# Side-chain changes in a minibinder against an H-NS-like protein from Hyphomicrobiales

The target was a Hyphomicrobiales protein annotated as containing a DNA-binding protein H-NS-like C-terminal domain. Its site was mostly helical, an extended strip of leucines bordered by polar and charged side chains.

Target sequence: MKKPNLDDLSVDELWQLHEELNRLLSVRLTAEKRALESRLAQLRRENEAAKAPSEPPSSRPKRPYPRVKPKYRNPNLPHETWSGRGKQPKWLAAALRTGRSIEDFLISNR

Starting minibinder, 71 residues: SEEEEAKAALAFLEALHRDWQRRLREAQASGAGDAPRLIRYVKSFIADVSGYMKLTRELIGLLKKIRIAEQ

Here is the predicted structure of the unmutated complex.
Amino acid sequence: MKKPNLDDLSVDELWQLHEELNRLLSVRLTAEKRALESRLAQLRRENEAAKAPSEPPSSRPKRPYPRVKPKYRNPNLPHETWSGRGKQPKWLAAALRTGRSIEDFLISNR
Amino acid sequence: SEEEEAKAALAFLEALHRDWQRRLREAQASGAGDAPRLIRYVKSFIADVSGYMKLTRELIGLLKKIRIAEQ
């Protein structure tokens, strides 16, 4: 009656509701948005990796020409191999630090 | 699931926005000269709810894109 325009809610209740919404929603929504963007980016990378080269005759950029894989093998631990792509494995980096040539580890080098 | 939960949250925020806009219009129409501070505060609250609606819509869009990418 005296507050006909804001029936049922006091100023204190409105302030409390507003504070809860601000603190919970603004930070949480922004953090969740970033998490979903990261999740989407990961899925798109996985889909592109799983997708066979189904490119029709178009000039769309392709991944670099792949070398024969695996390309390198650790002679002391034959189950440790490397395709020549991506980050170099620790066993190969260690061997190169001892002065050995990368060609020493080529699978076809034998 | 996540997308449905976000849509429900958006619907809640939309209803809240409509209700408080109605309350604001009623306060302004009544000539509540003894509550100008309250009216200014309600306008600020409505603006913040609009921001939350925008973020929630962005989340729904991201969830839809994720659902499509998972197909």

All structures were computed, and every statement about binding rests on a prediction for the interface, with nothing measured.

Initially, the binder's second helix supplied most contacts. Its Y41 and F45 lay around target W15 and H18, and D48 and Y52 hydrogen-bonded to target N22. Further along, binder L55, L59, L62, L63 and I66 covered target L29, L36, L40 and L43. Each variant was made from and compared with the baseline, the best design up to that point. All changes were in the binder.

## L59→F

The L59→F change in the second helix was predicted to weaken binding. Leucine had rested against target E32, K33 and L36, whereas the phenylalanine variant could not be placed reliably. The rigid ring may have been too bulky for this spot, and leucine was retained.

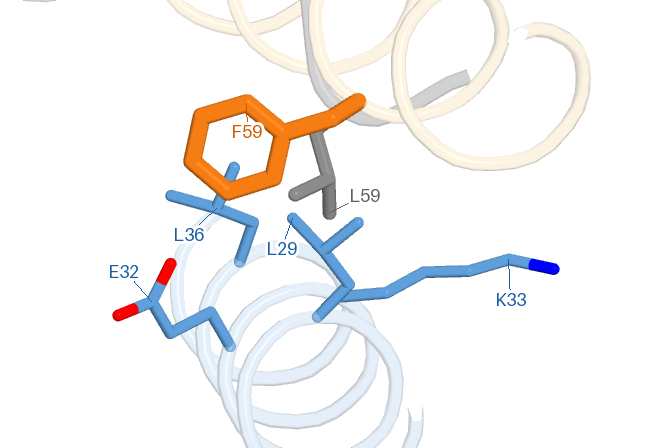
L59→F near target L29, E32, K33 and L36, with the old side chain gray, the new one orange and target residues blue. Throughout, dashed lines are the polar contacts of just the one model drawn; the text goes by what most predictions agree on, which may be fewer bonds.

## I66→Y

A variant carrying I66→Y was predicted to bind worse and was set aside. Near the end of the second helix, isoleucine had met target L36, L40 and L43. No dependable arrangement emerged with tyrosine, whose larger, polar-tipped side chain perhaps fitted poorly among these leucines.

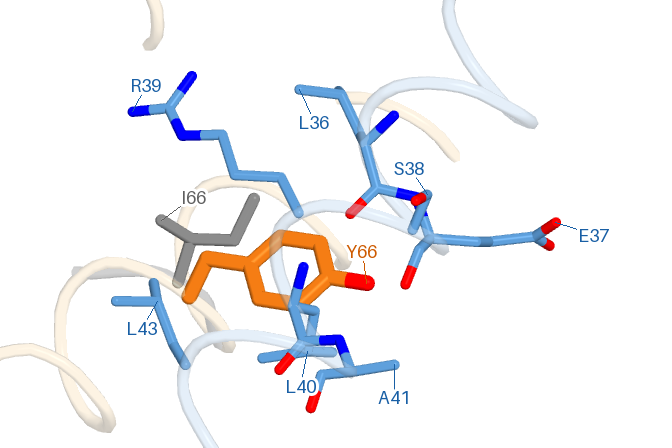
I66→Y in superimposed binders, beside target L36, R39, L40 and L43.

## L55→V

Predicted binding was essentially unchanged by L55→V. Both side chains reached target L29 from the second helix, suggesting that a shorter hydrophobic group sufficed there. The baseline kept L55.

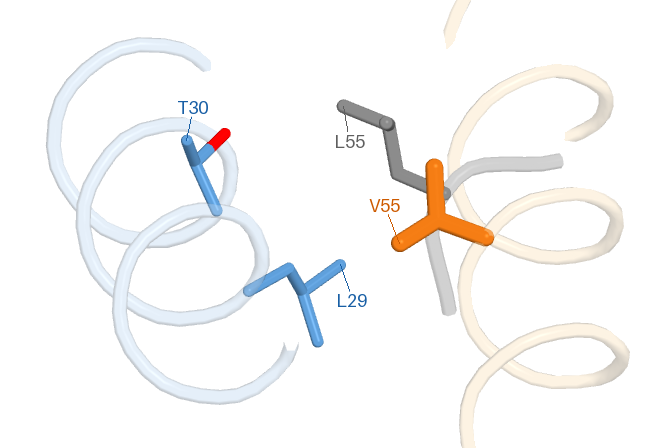
L55→V beside target L29 and T30.

## E2→K and L62→Y

Together, E2→K and L62→Y were predicted to destabilize the complex. E2, in the first helix, had formed a salt bridge with target R39, while L62, in the second, had lain against target K33, L36 and E37. The variant's position on the target was uncertain. Charge repulsion and crowding were both plausible causes, and neither change was kept.

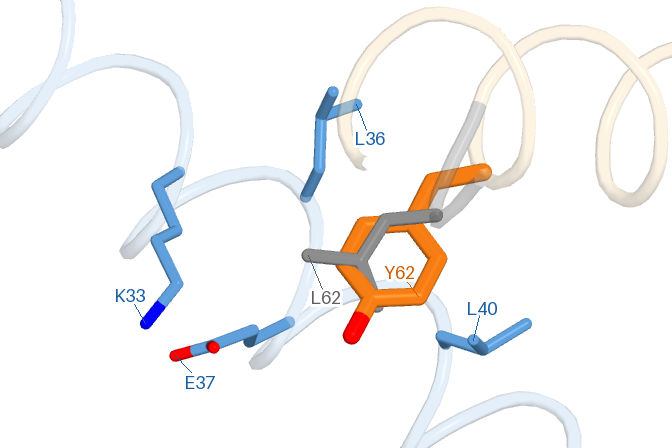
L62→Y with target K33, L36, E37 and L40.

## R23→P and A27→M

The first-helix pair R23→P and A27→M was predicted to weaken binding and was dropped. Neither original residue had touched the target consistently, and the variant gave no trustworthy bound structure, so contacts did not explain the result. Proline, which lacks a backbone amide hydrogen, may have disrupted the helix.

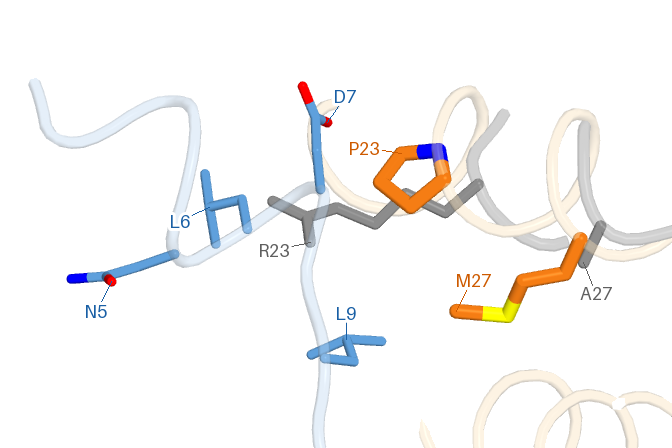
R23→P and A27→M with target N5, L6, D7 and L9.

## W20→Y and V42→F

Combining W20→Y with V42→F was predicted to strengthen binding greatly. In the first helix, W20 had leaned on target L14; tyrosine instead lay against target H18 and hydrogen-bonded to it. In the second helix, V42 had only grazed target L14, whereas phenylalanine covered both V11 and L14.

Binder L16 and D19 also gained contact with target L6, although D19 came close to the similarly charged target D7. Binder F45 lost target L21, and Y52 lost its hydrogen bond to the backbone of target N22. Phenylalanine may have filled the hydrophobic patch while tyrosine supplied a polar anchor, but their contributions were not separated. This variant became the baseline.

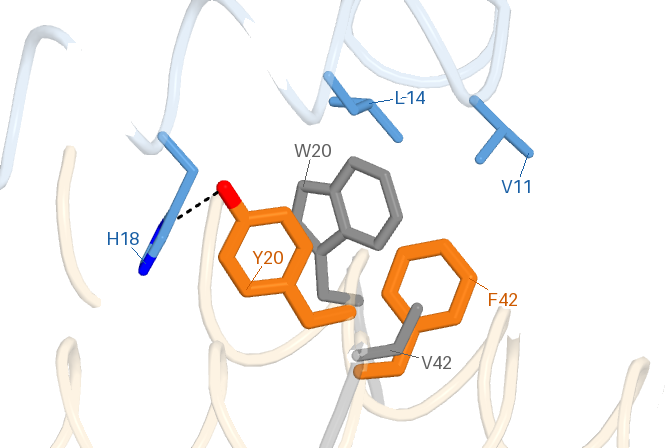
W20→Y and V42→F in superimposed binders, with target V11, L14 and H18.

## F12→K and L38→Q

With F12→K and L38→Q, the design was predicted to bind worse. F12, in the first helix, had brushed target L21, and lysine found no lasting partner. At position 38 in the second helix, glutamine still met target V11, but placed a polar amide near a nonpolar side chain.

Binder L16 and D19 lost target L6. Salt bridges appeared from binder R23 and R37 to target D7 and D12, respectively, but apparently did not make up for poorer hydrophobic contact. The baseline stood.

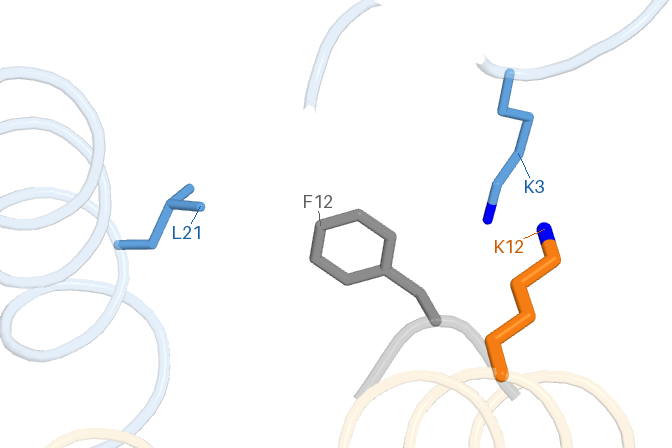
F12→K with target K3 and L21.

## Y41→M and L59→I

The second-helix changes Y41→M and L59→I were predicted to stabilize the complex, and both were carried forward. Tyrosine had rested on target W15, while methionine reached target V11. Isoleucine preserved leucine's contacts with target E32, K33 and L36 and added L29. Methionine's flexibility and isoleucine's branching near the backbone may each have improved the fit, though neither could be credited alone.

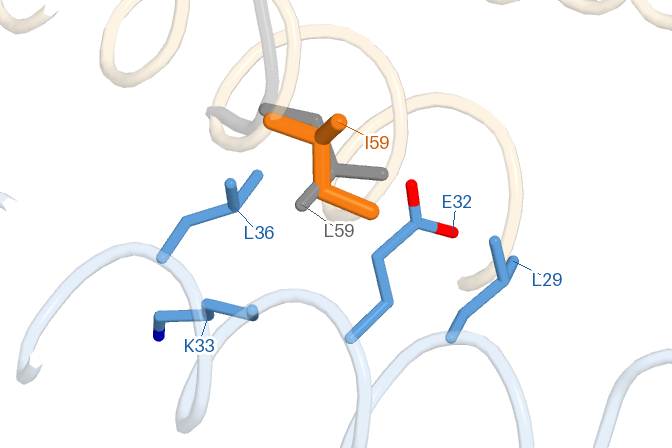
L59→I among target L29, E32, K33 and L36.

## R22→K

R22→K made no appreciable difference to predicted binding. Either positive side chain formed a salt bridge from the first helix to target D7, consistent with a conservative exchange. Arginine stayed in the baseline.

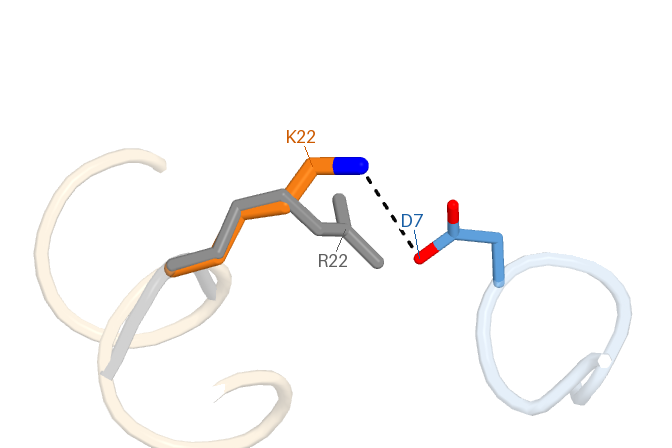
R22→K beside target D7.

## L62→Y and E70→F

Weaker binding was predicted for L62→Y with E70→F, both late in the second helix. Tyrosine kept the contacts with target K33, L36 and E37, added L40 and hydrogen-bonded to E37. Phenylalanine, however, did not maintain the contact that E70 had made with target L43.

Binder I66 also lost target L36, A69 lost target L43 and its backbone hydrogen bond to target N47, and binder K65 approached the positive target R44. The local gain seemed to come with a loosened helix end, and the pair was discarded.

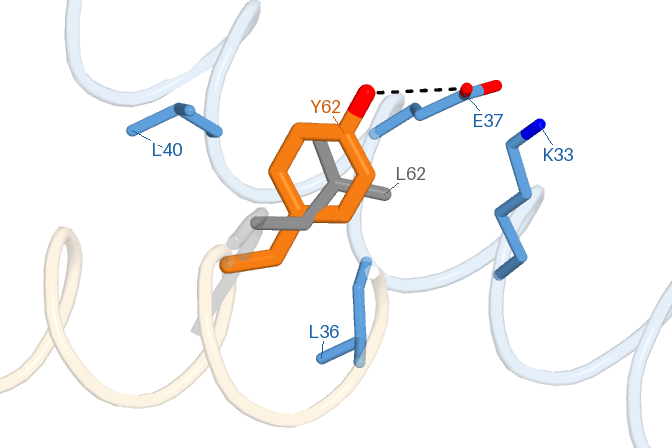
L62→Y beside target K33, L36, E37 and L40.

## I59→D and I66→Q

The I59→D and I66→Q variant was predicted to bind far worse and was not kept. Between them, the two isoleucines had covered the target from L29 to L43, both touching L36. With polar replacements, the model settled on no reliable complex. Burying a carboxylate and an amide against leucines would cost favorable interactions with water, and target E32 may also have repelled the aspartate.

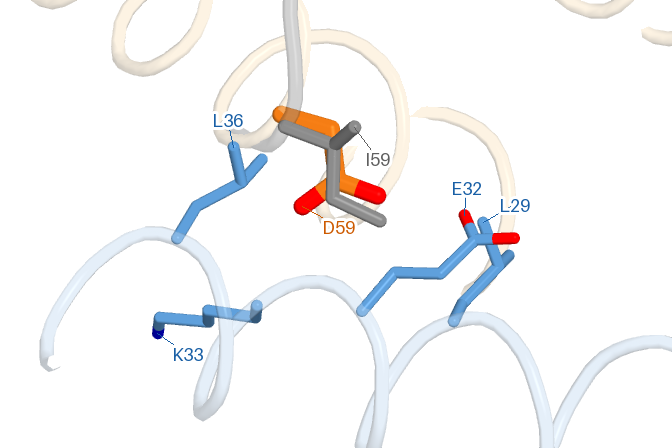
I59→D with target L29, E32, K33 and L36.

## A8→Y

The complex was predicted to be about as stable with A8→Y as without it. Neither alanine nor tyrosine engaged the target steadily from this first-helix position, which probably lay outside the interface. Alanine was retained.

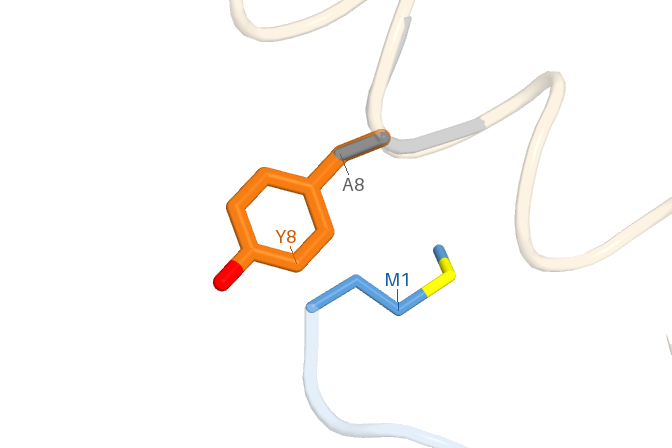
A8→Y shown with target M1.

## I59→K

On its own, I59→K was predicted to destabilize the complex. Lysine formed a salt bridge with target E32 and still touched L36, but gave up isoleucine's contacts with target L29 and K33. The bridge between binder E2 and target R39 also disappeared. Compact hydrophobic packing appeared more valuable here than a charge pair, and I59 remained.

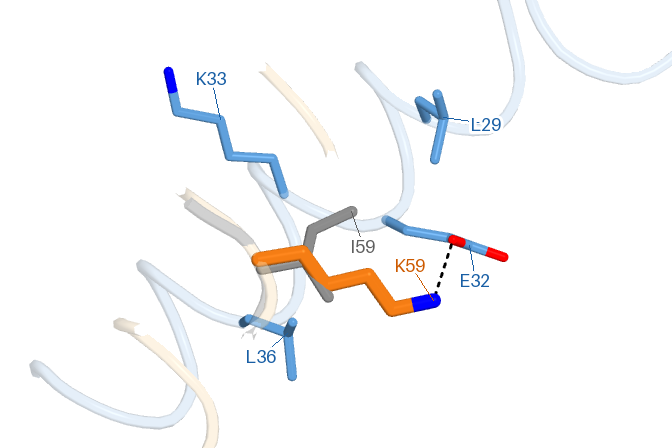
I59→K among target L29, E32, K33 and L36.

## D19→V

D19→V, in the first helix, was predicted to strengthen binding and entered the baseline. Aspartate had touched target L6 while holding its negative charge near target D7. Valine lay against target L6, D7 and L14, and binder F12 and L16 gained target L6 and L17, respectively. Relief of repulsion and broader nonpolar contact probably outweighed the loss of a hydrogen bond from binder R23 to the backbone of target L6.

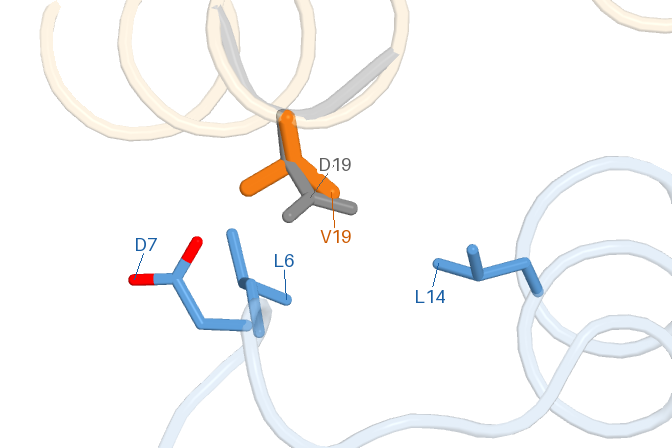
D19→V in superimposed binders, near target L6, D7 and L14.

## R22→D and F45→Y

Pairing R22→D with F45→Y left predicted binding about level. Aspartate replaced the salt bridge to target D7 with a like-charge approach, while binder R23 gained a hydrogen bond to that residue's backbone. In the second helix, tyrosine met target W15 and H18 as phenylalanine had. The salt bridge seemed dispensable, although the changes could have offset each other. Neither was adopted.

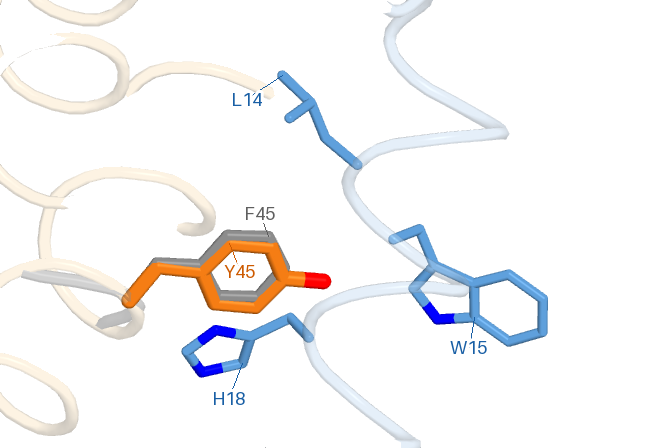
F45→Y with target L14, W15 and H18.

## F45→I and I59→G

The design bearing F45→I and I59→G was predicted to bind worse, leaving the baseline in place. Isoleucine at position 45 still met target W15 and H18, but glycine kept only a glancing contact with target L36. Binder F12 and L13 also lost target L6 and L21, respectively. Glycine's missing side chain and low helix propensity offered a likely explanation, though F45→I may have contributed.

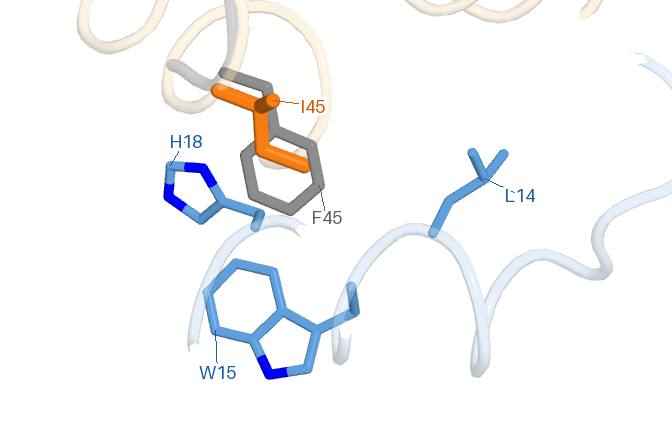
F45→I beside target L14, W15 and H18.

## F12→L and K65→R

Little shift in predicted stability followed F12→L and K65→R, and neither was kept. Leucine lost phenylalanine's contact with target L6, and binder Y20 lost target L14. Arginine, like lysine, rested on target L40, but came near the positive target R44. These differences were apparently tolerated.

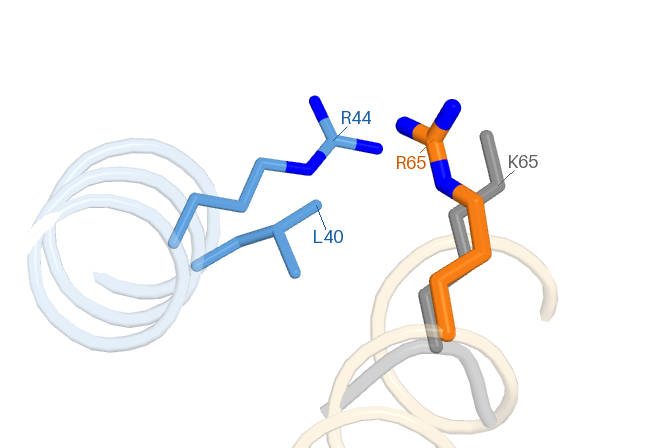
K65→R with target L40 and R44.

## R22→K and A29→N

The first-helix variant with R22→K and A29→N was predicted to bind about as well as the baseline, which was retained. Lysine only skimmed target D7, where arginine had formed a salt bridge, and position 29 had no persistent target contact in either form. This again suggested that the bridge contributed little.

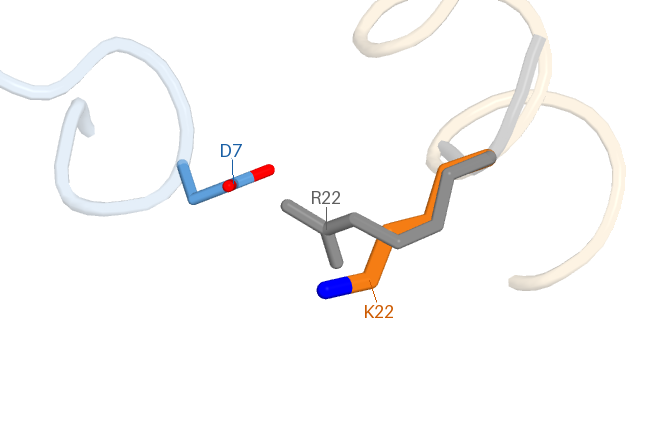
R22→K near target D7.

## The best design and what the predictions favored

The best design carried D19→V, W20→Y, Y41→M, V42→F and L59→I. Its interface was modelled with confidence, and it was predicted to bind far better than the starting minibinder.

Final sequence: SEEEEAKAALAFLEALHRVYQRRLREAQASGAGDAPRLIRMFKSFIADVSGYMKLTREIIGLLKKIRIAEQ

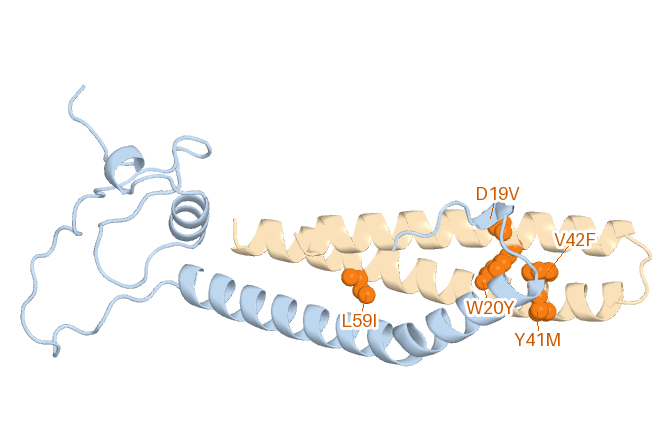
The whole final complex, with the target pale blue, the binder pale orange and side chains that differ from the start as orange spheres.

The predictions favored hydrophobic coverage along the whole site. Around target L6, V11, L14 and W15, this came from both binder helices, notably V19, L38, M41, F42 and F45. Position 19 did better with a small nonpolar side chain than with an acid beside target D7, while Y20 with F42, and M41 with I59, were supported as pairs. In the middle, binder Y20, D48 and Y52 supplied hydrogen bonds to target H18 and N22, although D48 and Y52 were never varied.

Along target L29 to L43, the predictions favored medium-sized aliphatic side chains at binder positions 59, 62 and 66. Variants with aromatic rings at any of these, charge or glycine at 59, or glutamine at 66 fared worse, though several carried a second change. The same caveat applied to proline in the first helix and to polar residues at 12 and 38. Positions 8, 22, 29, 55 and 65 tolerated the changes tried. Overall, the predictions favored preserving close nonpolar packing and avoiding its exchange for extra salt bridges.